Side-chain replacements in a minibinder against monooxygenase ydhR

The target is the bacterial monooxygenase ydhR. Its site is a mostly helical surface where small and hydrophobic side chains lie among acidic ones. All structures and binding effects described here are predictions, and nothing has been measured.

Target sequence: MSVILQFDFELPPEVLGDALTASAQDLAKSITQEPGFIAKIWTENLQTGDAGGLYLFEDEASALKYAEMHSVRAVQMGGVNPRFKIYTVNKTLSGITSGDKFTRILAE

Starting minibinder, 91 residues: SMEEKLRKLKLVIEFHKMFRPNMEDPKSIYQILKIILSAAQEIKEDGGEALQEVLDDLREALEEVESIRERLEEEGIDVSDFIEELREVVS

The predicted pose of the binder on its target:
Amino acid sequence: MSVILQFDFELPPEVLGDALTASAQDLAKSITQEPGFIAKIWTENLQTGDAGGLYLFEDEASALKYAEMHSVRAVQMGGVNPRFKIYTVNKTLSGITSGDKFTRILAE
Amino acid sequence: SMEEKLRKLKLVIEFHKMFRPNMEDPKSIYQILKIILSAAQEIKEDGGEALQEVLDDLREALEEVESIRERLEEEGIDVSDFIEELREVVS
Repeated sequence: MSVILQFDFELPPEVLGDALTASAQDLAKSITQEPGFIAKIWTENLQTGDAGGLYLFEDEASALKYAEMHSVRAVQMGGVNPRFKIYTVNKTLSGITSGDKFTRILAE
Repeated sequence: SMEEKLRKLKLVIEFHKMFRPNMEDPKSIYQILKIILSAAQEIKEDGGEALQEVLDDLREALEEVESIRERLEEEGIDVSDFIEELREVVS
């Protein structure tokens, strides 16, 4: 059963946006090769320094294995306070609220 | 403020140093170095004495772009103006 991994860590707000975009392209490509990876929406809060994303993984085991590795990598990259939660998706309610549009934003 | 601009530049420099082992594409390296140069130029326009604290870091950035110059030029990217501007900042 596919799951959503919400993974976040903190960076100084000044390195988010353009600096992270410039720096993280190879990392983004490597993430597409992780076992069980389906998709990621990269998210950031330029006021708080929160960085990370919402990932879709094929199953909870794959998501957990990635989250444990990335918690170490995030610190190695200069992040602090790595944290994550794994969710199953309520497909009925998400369908009512047009939940599929989140992925359509990135389809271009 | 000058102090805030310098703090921001130091943070981007430190971030680049920590993130650099995850980078392979010279175009990506060049993009972050352009951000660093732009921030350093803003400080120099406001009075360049603050840059003394990061001159060694900026000279390392100059060495880095020089080390990838041939790879960038093979992809059609001319960094001559960038190198000249960065040399001026660290002079």

The site spans target residues Leu11 to Lys29 and Arg73 to Gly78. The binder's first helix lays Leu11, Phe15, Met18 and Phe19 across it, the following loop makes backbone hydrogen bonds to target Asp26, and the second helix rests on target Asp18, Ala19 and Ala22. Each variant is made from the best design so far, called the working design, and compared with it.

Met18Gln with Phe19Glu makes predicted binding much weaker. In the starting design, binder Met18 lies against target Met77 and Gly78, while Phe19 covers target Ser23, Ala24, Leu27 and Met77. The variant cannot be placed reliably on the target. Polar groups, especially a carboxylate, probably suit this largely nonpolar patch poorly, though the effects of the two replacements cannot be separated.

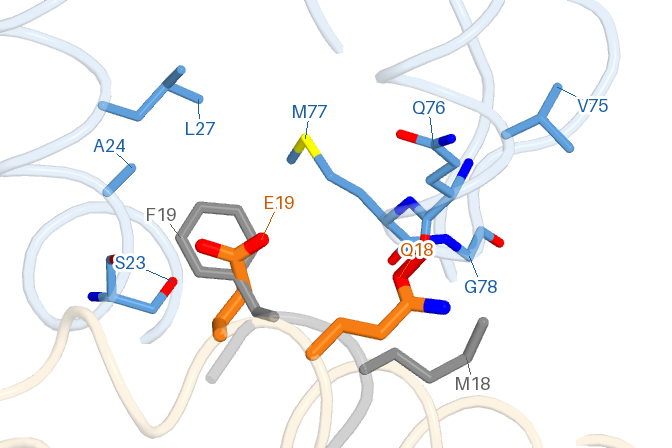
Met18Gln and Phe19Glu near target Ser23, Leu27, Met77 and Gly78, with old side chains in gray, new ones in orange and target residues in blue. Each close-up shows one of several predicted models, with close polar atoms joined by dashes; the text counts only contacts that most of the models share.

With Leu11Met and Ile32Lys, the design is far less likely to bind, by the model. Binder Leu11 originally touches target Pro12 and Glu14, and Ile32 touches target Ala19. No dependable arrangement emerges for the variant. A charge pressed against alanine could be costly, but the more flexible methionine may also contribute.

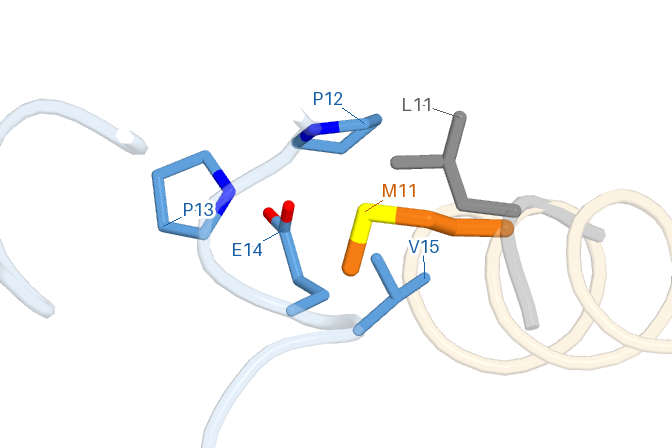
Leu11Met, laid onto the earlier design's pose, beside target Pro12, Pro13, Glu14 and Val15.

Asn22Asp together with Ser28Asn is predicted to be very harmful. Before the change, binder Asn22 meets target Met77, and Ser28 only grazes target Ala22 and Gln25. Afterwards the binder's position is uncertain. One possible cause is the added negative charge, since binder Asp25 already sits close to target Asp26, but neither replacement is tested alone.

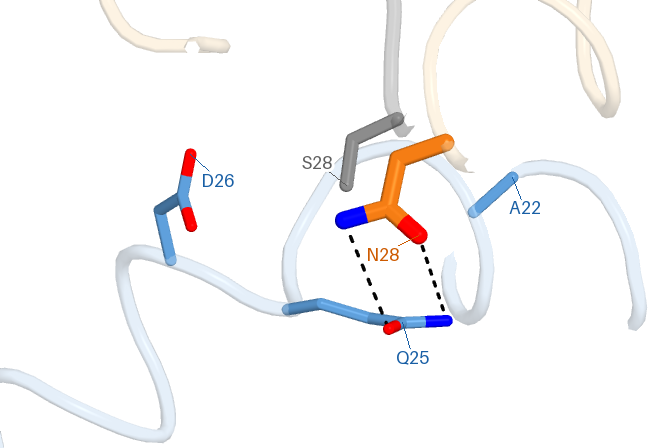
Ser28Asn beside target Ala22, Gln25 and Asp26.

Met18Arg with Ile32Val gives much higher predicted affinity. Where methionine rested on target Met77 and Gly78, arginine keeps the Gly78 contact and hydrogen-bonds to the backbone of target Val75 and Gln76. These residues lie at the end of a helix, where carbonyls are often free to accept such bonds. The smaller valine meets target Ala22 and Ser23 in place of Ala19. Either change could supply the gain, and both pass into the working design.

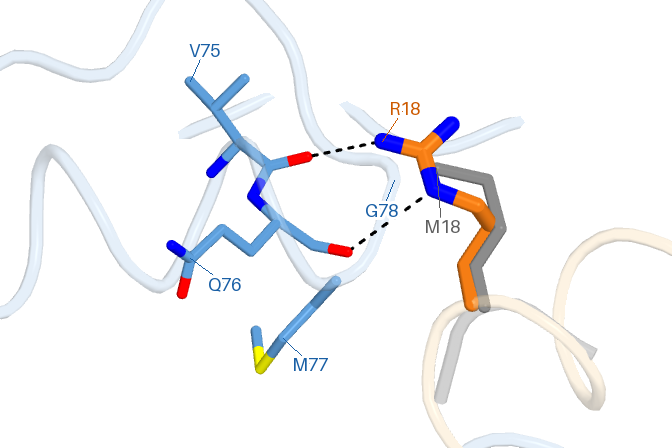
Met18Arg beside target Val75, Gln76, Met77 and Gly78.

Arg18Leu lowers predicted affinity sharply. Leucine touches target Met77 but gives up the hydrogen bonds to Val75 and Gln76 and the contact with Gly78. This single replacement suggests that arginine's reach and polar tip offer something a short hydrophobic side chain cannot. Arg18 stays.

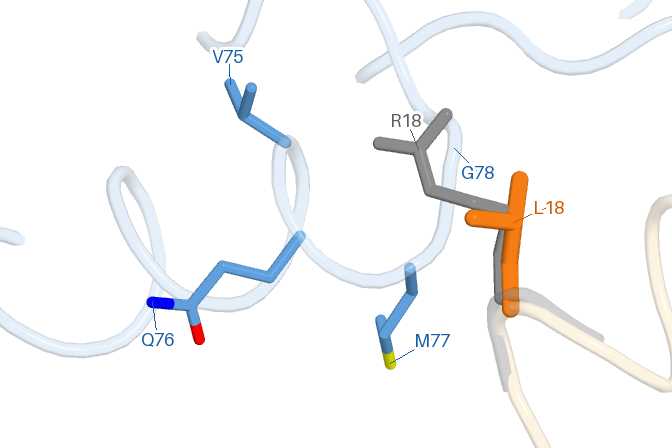
Arg18Leu with target residues Val75 through Gly78.

Lys8His is predicted to be harmless, with no clear benefit. Both side chains lie against target Glu14, so this contact does not seem to need lysine's full positive charge. The working design keeps Lys8.

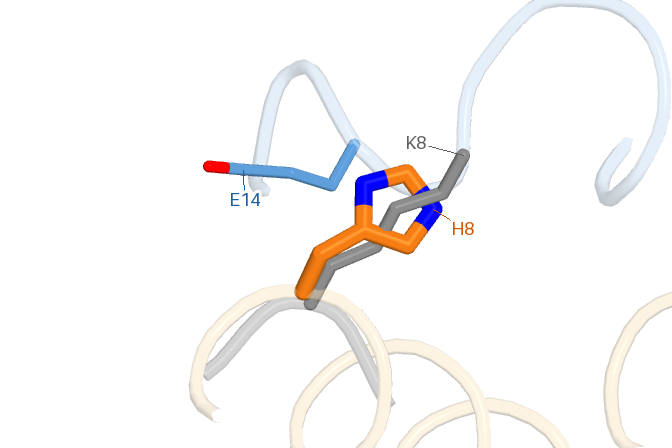
Lys8His next to target Glu14.

After Met23Phe, predicted binding is far weaker. Binder Met23 rests on target Ser23 from the loop, just ahead of the residues that hydrogen-bond to target Asp26. With phenylalanine, the model finds no convincing placement. A rigid ring may not fit a space that a flexible chain can follow.

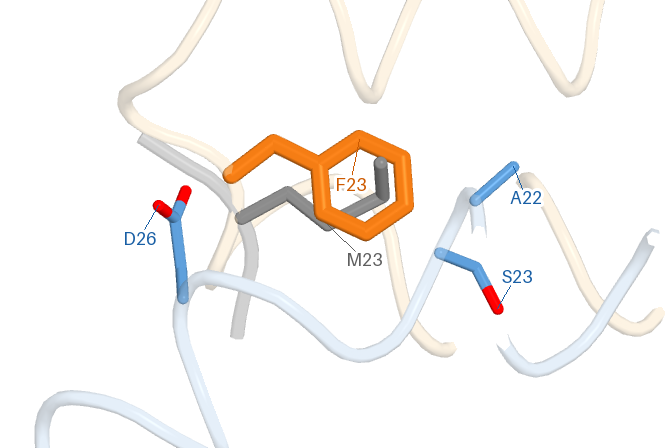
Met23Phe near target Ala22, Ser23 and Asp26.

Val32Leu leaves the design much less likely to bind, by the model. Leucine contacts target Ala19 instead of Ala22 and Ser23, and the effects spread. Binder Phe15 loses target Leu20, and Arg18 loses its hydrogen bond to target Gln76. New contacts from binder Asn22 to target Met77 and from binder Gln31 to target Ala22 apparently do not compensate. Leucine seems to alter how the whole binder sits.

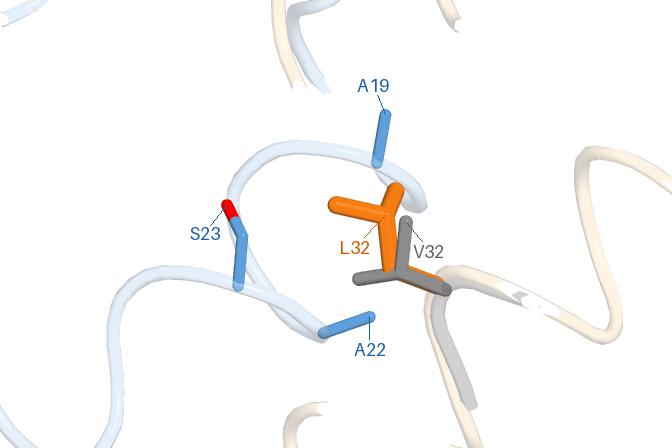
Val32Leu beside target Ala19, Ala22 and Ser23.

Combining Phe15Met and Phe19Tyr gives much lower predicted affinity. In the working design, Phe15 nestles among target Leu11, Val15, Leu20 and Ser23, and Phe19 covers the neighbouring patch that includes target Leu27 and Met77. The variant has no trustworthy modelled position. Losing the ring at 15 could loosen the packing, or the hydroxyl at 19 could be hard to bury.

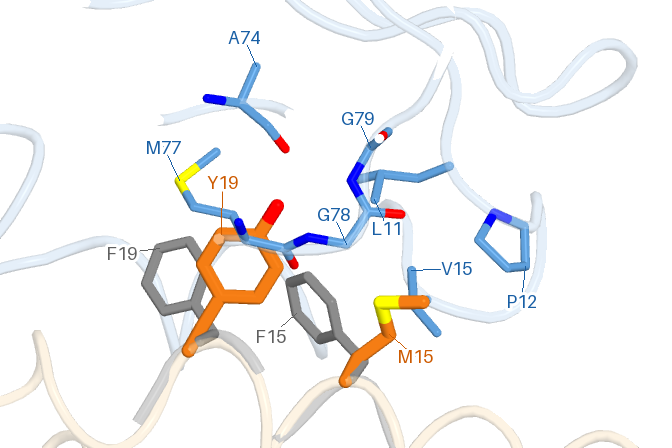
Phe15Met and Phe19Tyr, laid onto the earlier design's pose, near target Leu11, Val15, Met77 and Gly78.

Leu11Asn with Phe15Val is predicted to be strongly harmful. The original side chains together cover target Leu11, Pro12, Glu14, Val15, Leu20 and Ser23, and without them the model cannot settle on a complex. One becomes polar and the other much smaller, so lost hydrophobic cover is a likely cause, with each one's share unknown.

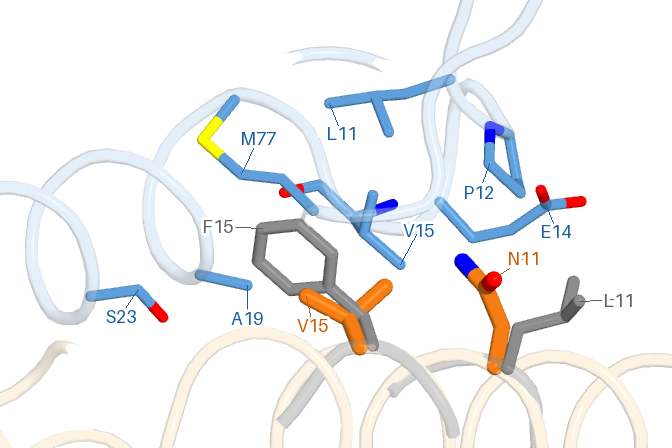
Leu11Asn and Phe15Val, laid onto the earlier design's pose, near target Leu11, Pro12, Glu14, Val15 and Ser23.

Lys8His paired with Ile35Asn weakens predicted binding greatly. Beforehand, binder Lys8 touches target Glu14 and Ile35 lies on target Asp18 and Ala19. The variant's contacts are too uncertain to read. Because Lys8His alone changes little, the likelier cause is Ile35Asn, which puts a polar amide where a nonpolar side chain supported the second helix.

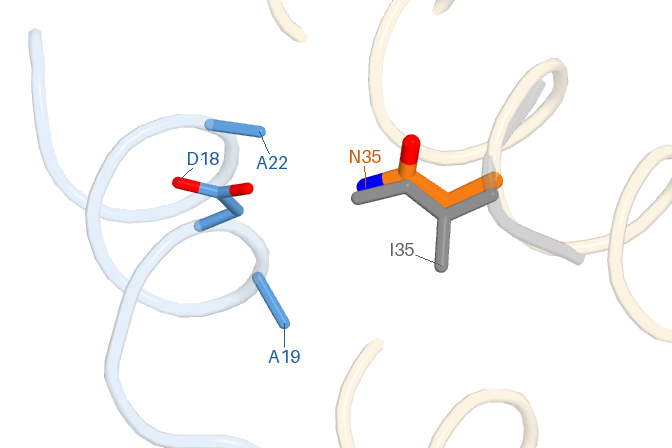
Ile35Asn beside target Asp18, Ala19 and Ala22.

Asn22Met makes predicted binding stronger. In the working design, Asn22 only brushes target Asp26, Leu27, Arg73 and Met77, whereas methionine settles against Arg73 and Met77. Its longer nonpolar chain plausibly closes a gap that asparagine leaves open. Met22 is carried forward.

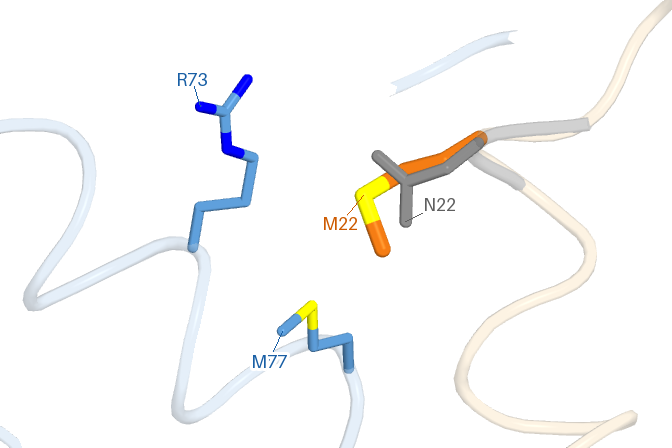
Asn22Met next to target Arg73 and Met77.

Phe19Met is predicted to be helpful. Methionine keeps the contacts with target Ser23, Ala24 and Met77 but no longer reaches Leu27. Elsewhere, binder Met22 loses target Met77, and binder Asp25 is no longer close to the like charge of target Asp26. A flexible, still nonpolar side chain may let the binder ease that repulsion, although the contacts do not fully explain the gain. Met19 joins the working design.

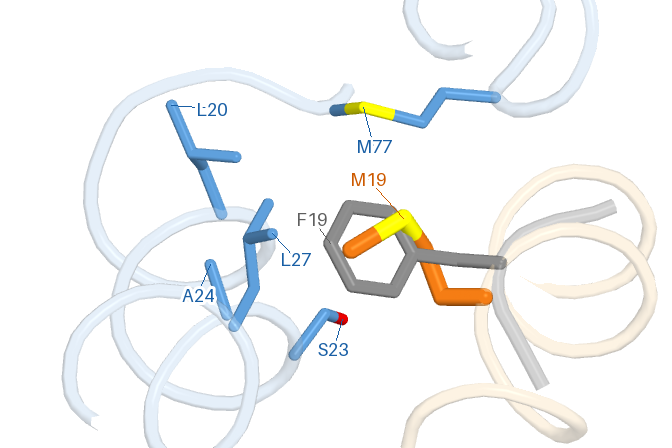
Phe19Met among target Leu20, Ser23, Ala24, Leu27 and Met77.

With Glu24Asp, predicted affinity is about the same. Either residue hydrogen-bonds to target Asp26 through its backbone, which is probably why shortening the side chain matters little. Glu24 is retained.

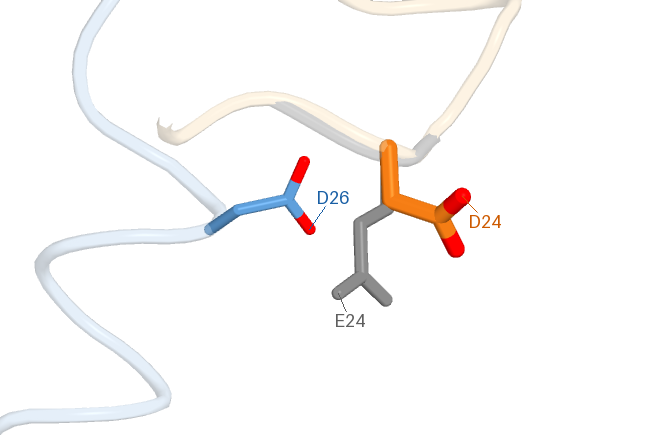
Glu24Asp next to target Asp26.

Val32Phe lowers predicted affinity. The ring keeps valine's contacts with target Ala22 and Ser23 and adds Ala19, but binder Phe15 loses its contact with target Ser23. The extra bulk may gain local contact at the expense of the first helix's fit.

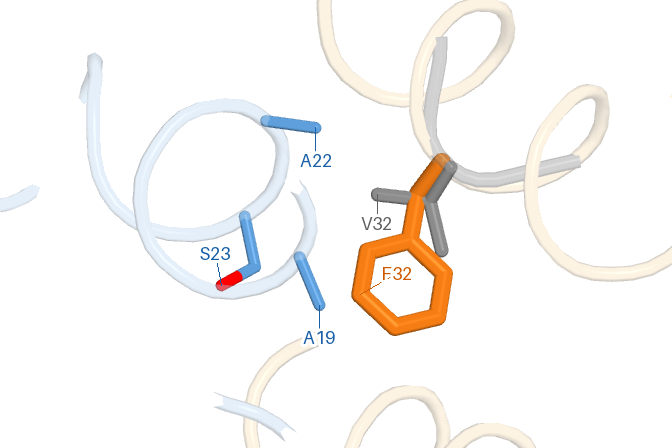
Val32Phe beside target Ala19, Ala22 and Ser23.

Val32His makes the design less likely to bind, by the model. Histidine also adds target Ala19 to the contacts with Ala22 and Ser23, while binder Phe15 trades target Ser23 for Ala19. Both rings do less predicted harm than leucine, so size alone does not explain this position. Keeping hold of target Ala22 and Ser23 without disturbing binder Phe15 seems to matter more, and Val32 stays.

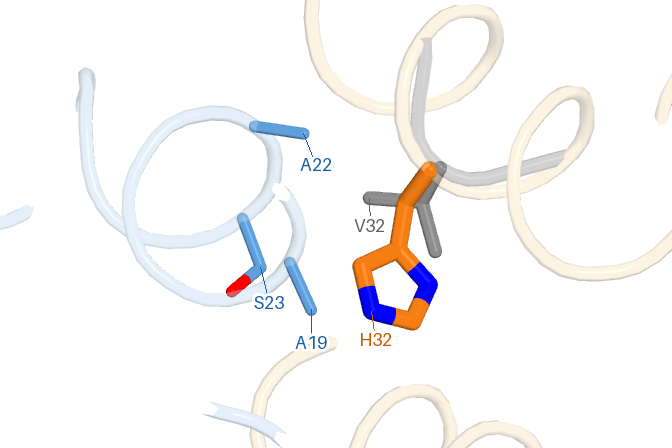
Val32His beside target Ala19, Ala22 and Ser23.

The best design overall carries Met18Arg, Phe19Met, Asn22Met and Ile32Val. Its predicted binding is much stronger than that of the starting design, and its interface is modelled with confidence.

Final sequence: SMEEKLRKLKLVIEFHKRMRPMMEDPKSIYQVLKIILSAAQEIKEDGGEALQEVLDDLREALEEVESIRERLEEEGIDVSDFIEELREVVS

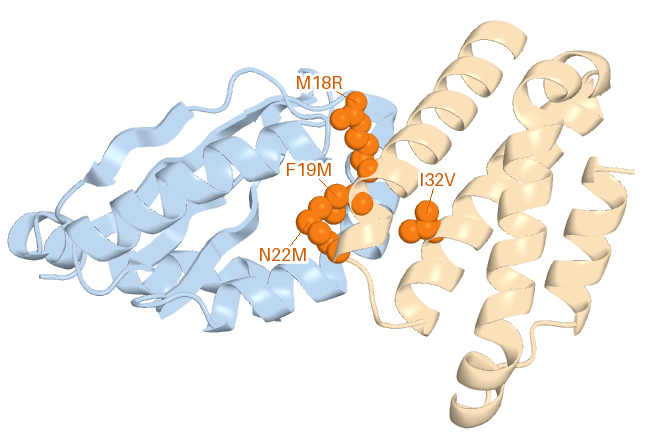
The whole final complex, with the target in pale blue, the binder in pale orange and the side chains that differ from the start as orange spheres.

Against this target, the predictions favor a largely nonpolar face on the binder's first helix. Binder Leu11 lies on target Pro12 and Glu14, and binder Phe15 sits among target Leu11, Val15, Leu20 and Ser23, although both positions are tested only in paired replacements. Methionine is preferred to phenylalanine at binder position 19, facing target Ser23, Ala24 and Met77, and to asparagine at position 22, facing target Arg73. Binder position 18 favors arginine at the end of the target helix. Its backbone hydrogen bonds appear when it is introduced, but the final model shows it simply resting on target Met77 and Gly78, so its reach may count as much as those bonds.

In the binder's loop, the predictions favor methionine over phenylalanine at 23, with the backbone of residues 24 and 25 bonded to target Asp26. On the second helix they favor a compact valine at 32, against target Ala22 and Ser23, and probably a nonpolar side chain at 35, against target Asp18 and Ala19. Histidine at binder position 8 and aspartate at 24 are tolerated. The changes to avoid are leucine at 18, phenylalanine at 23, and leucine or a ring at 32. On the less direct evidence of paired replacements, the predictions also argue against polar or charged side chains at binder positions 11, 19, 32 and 35.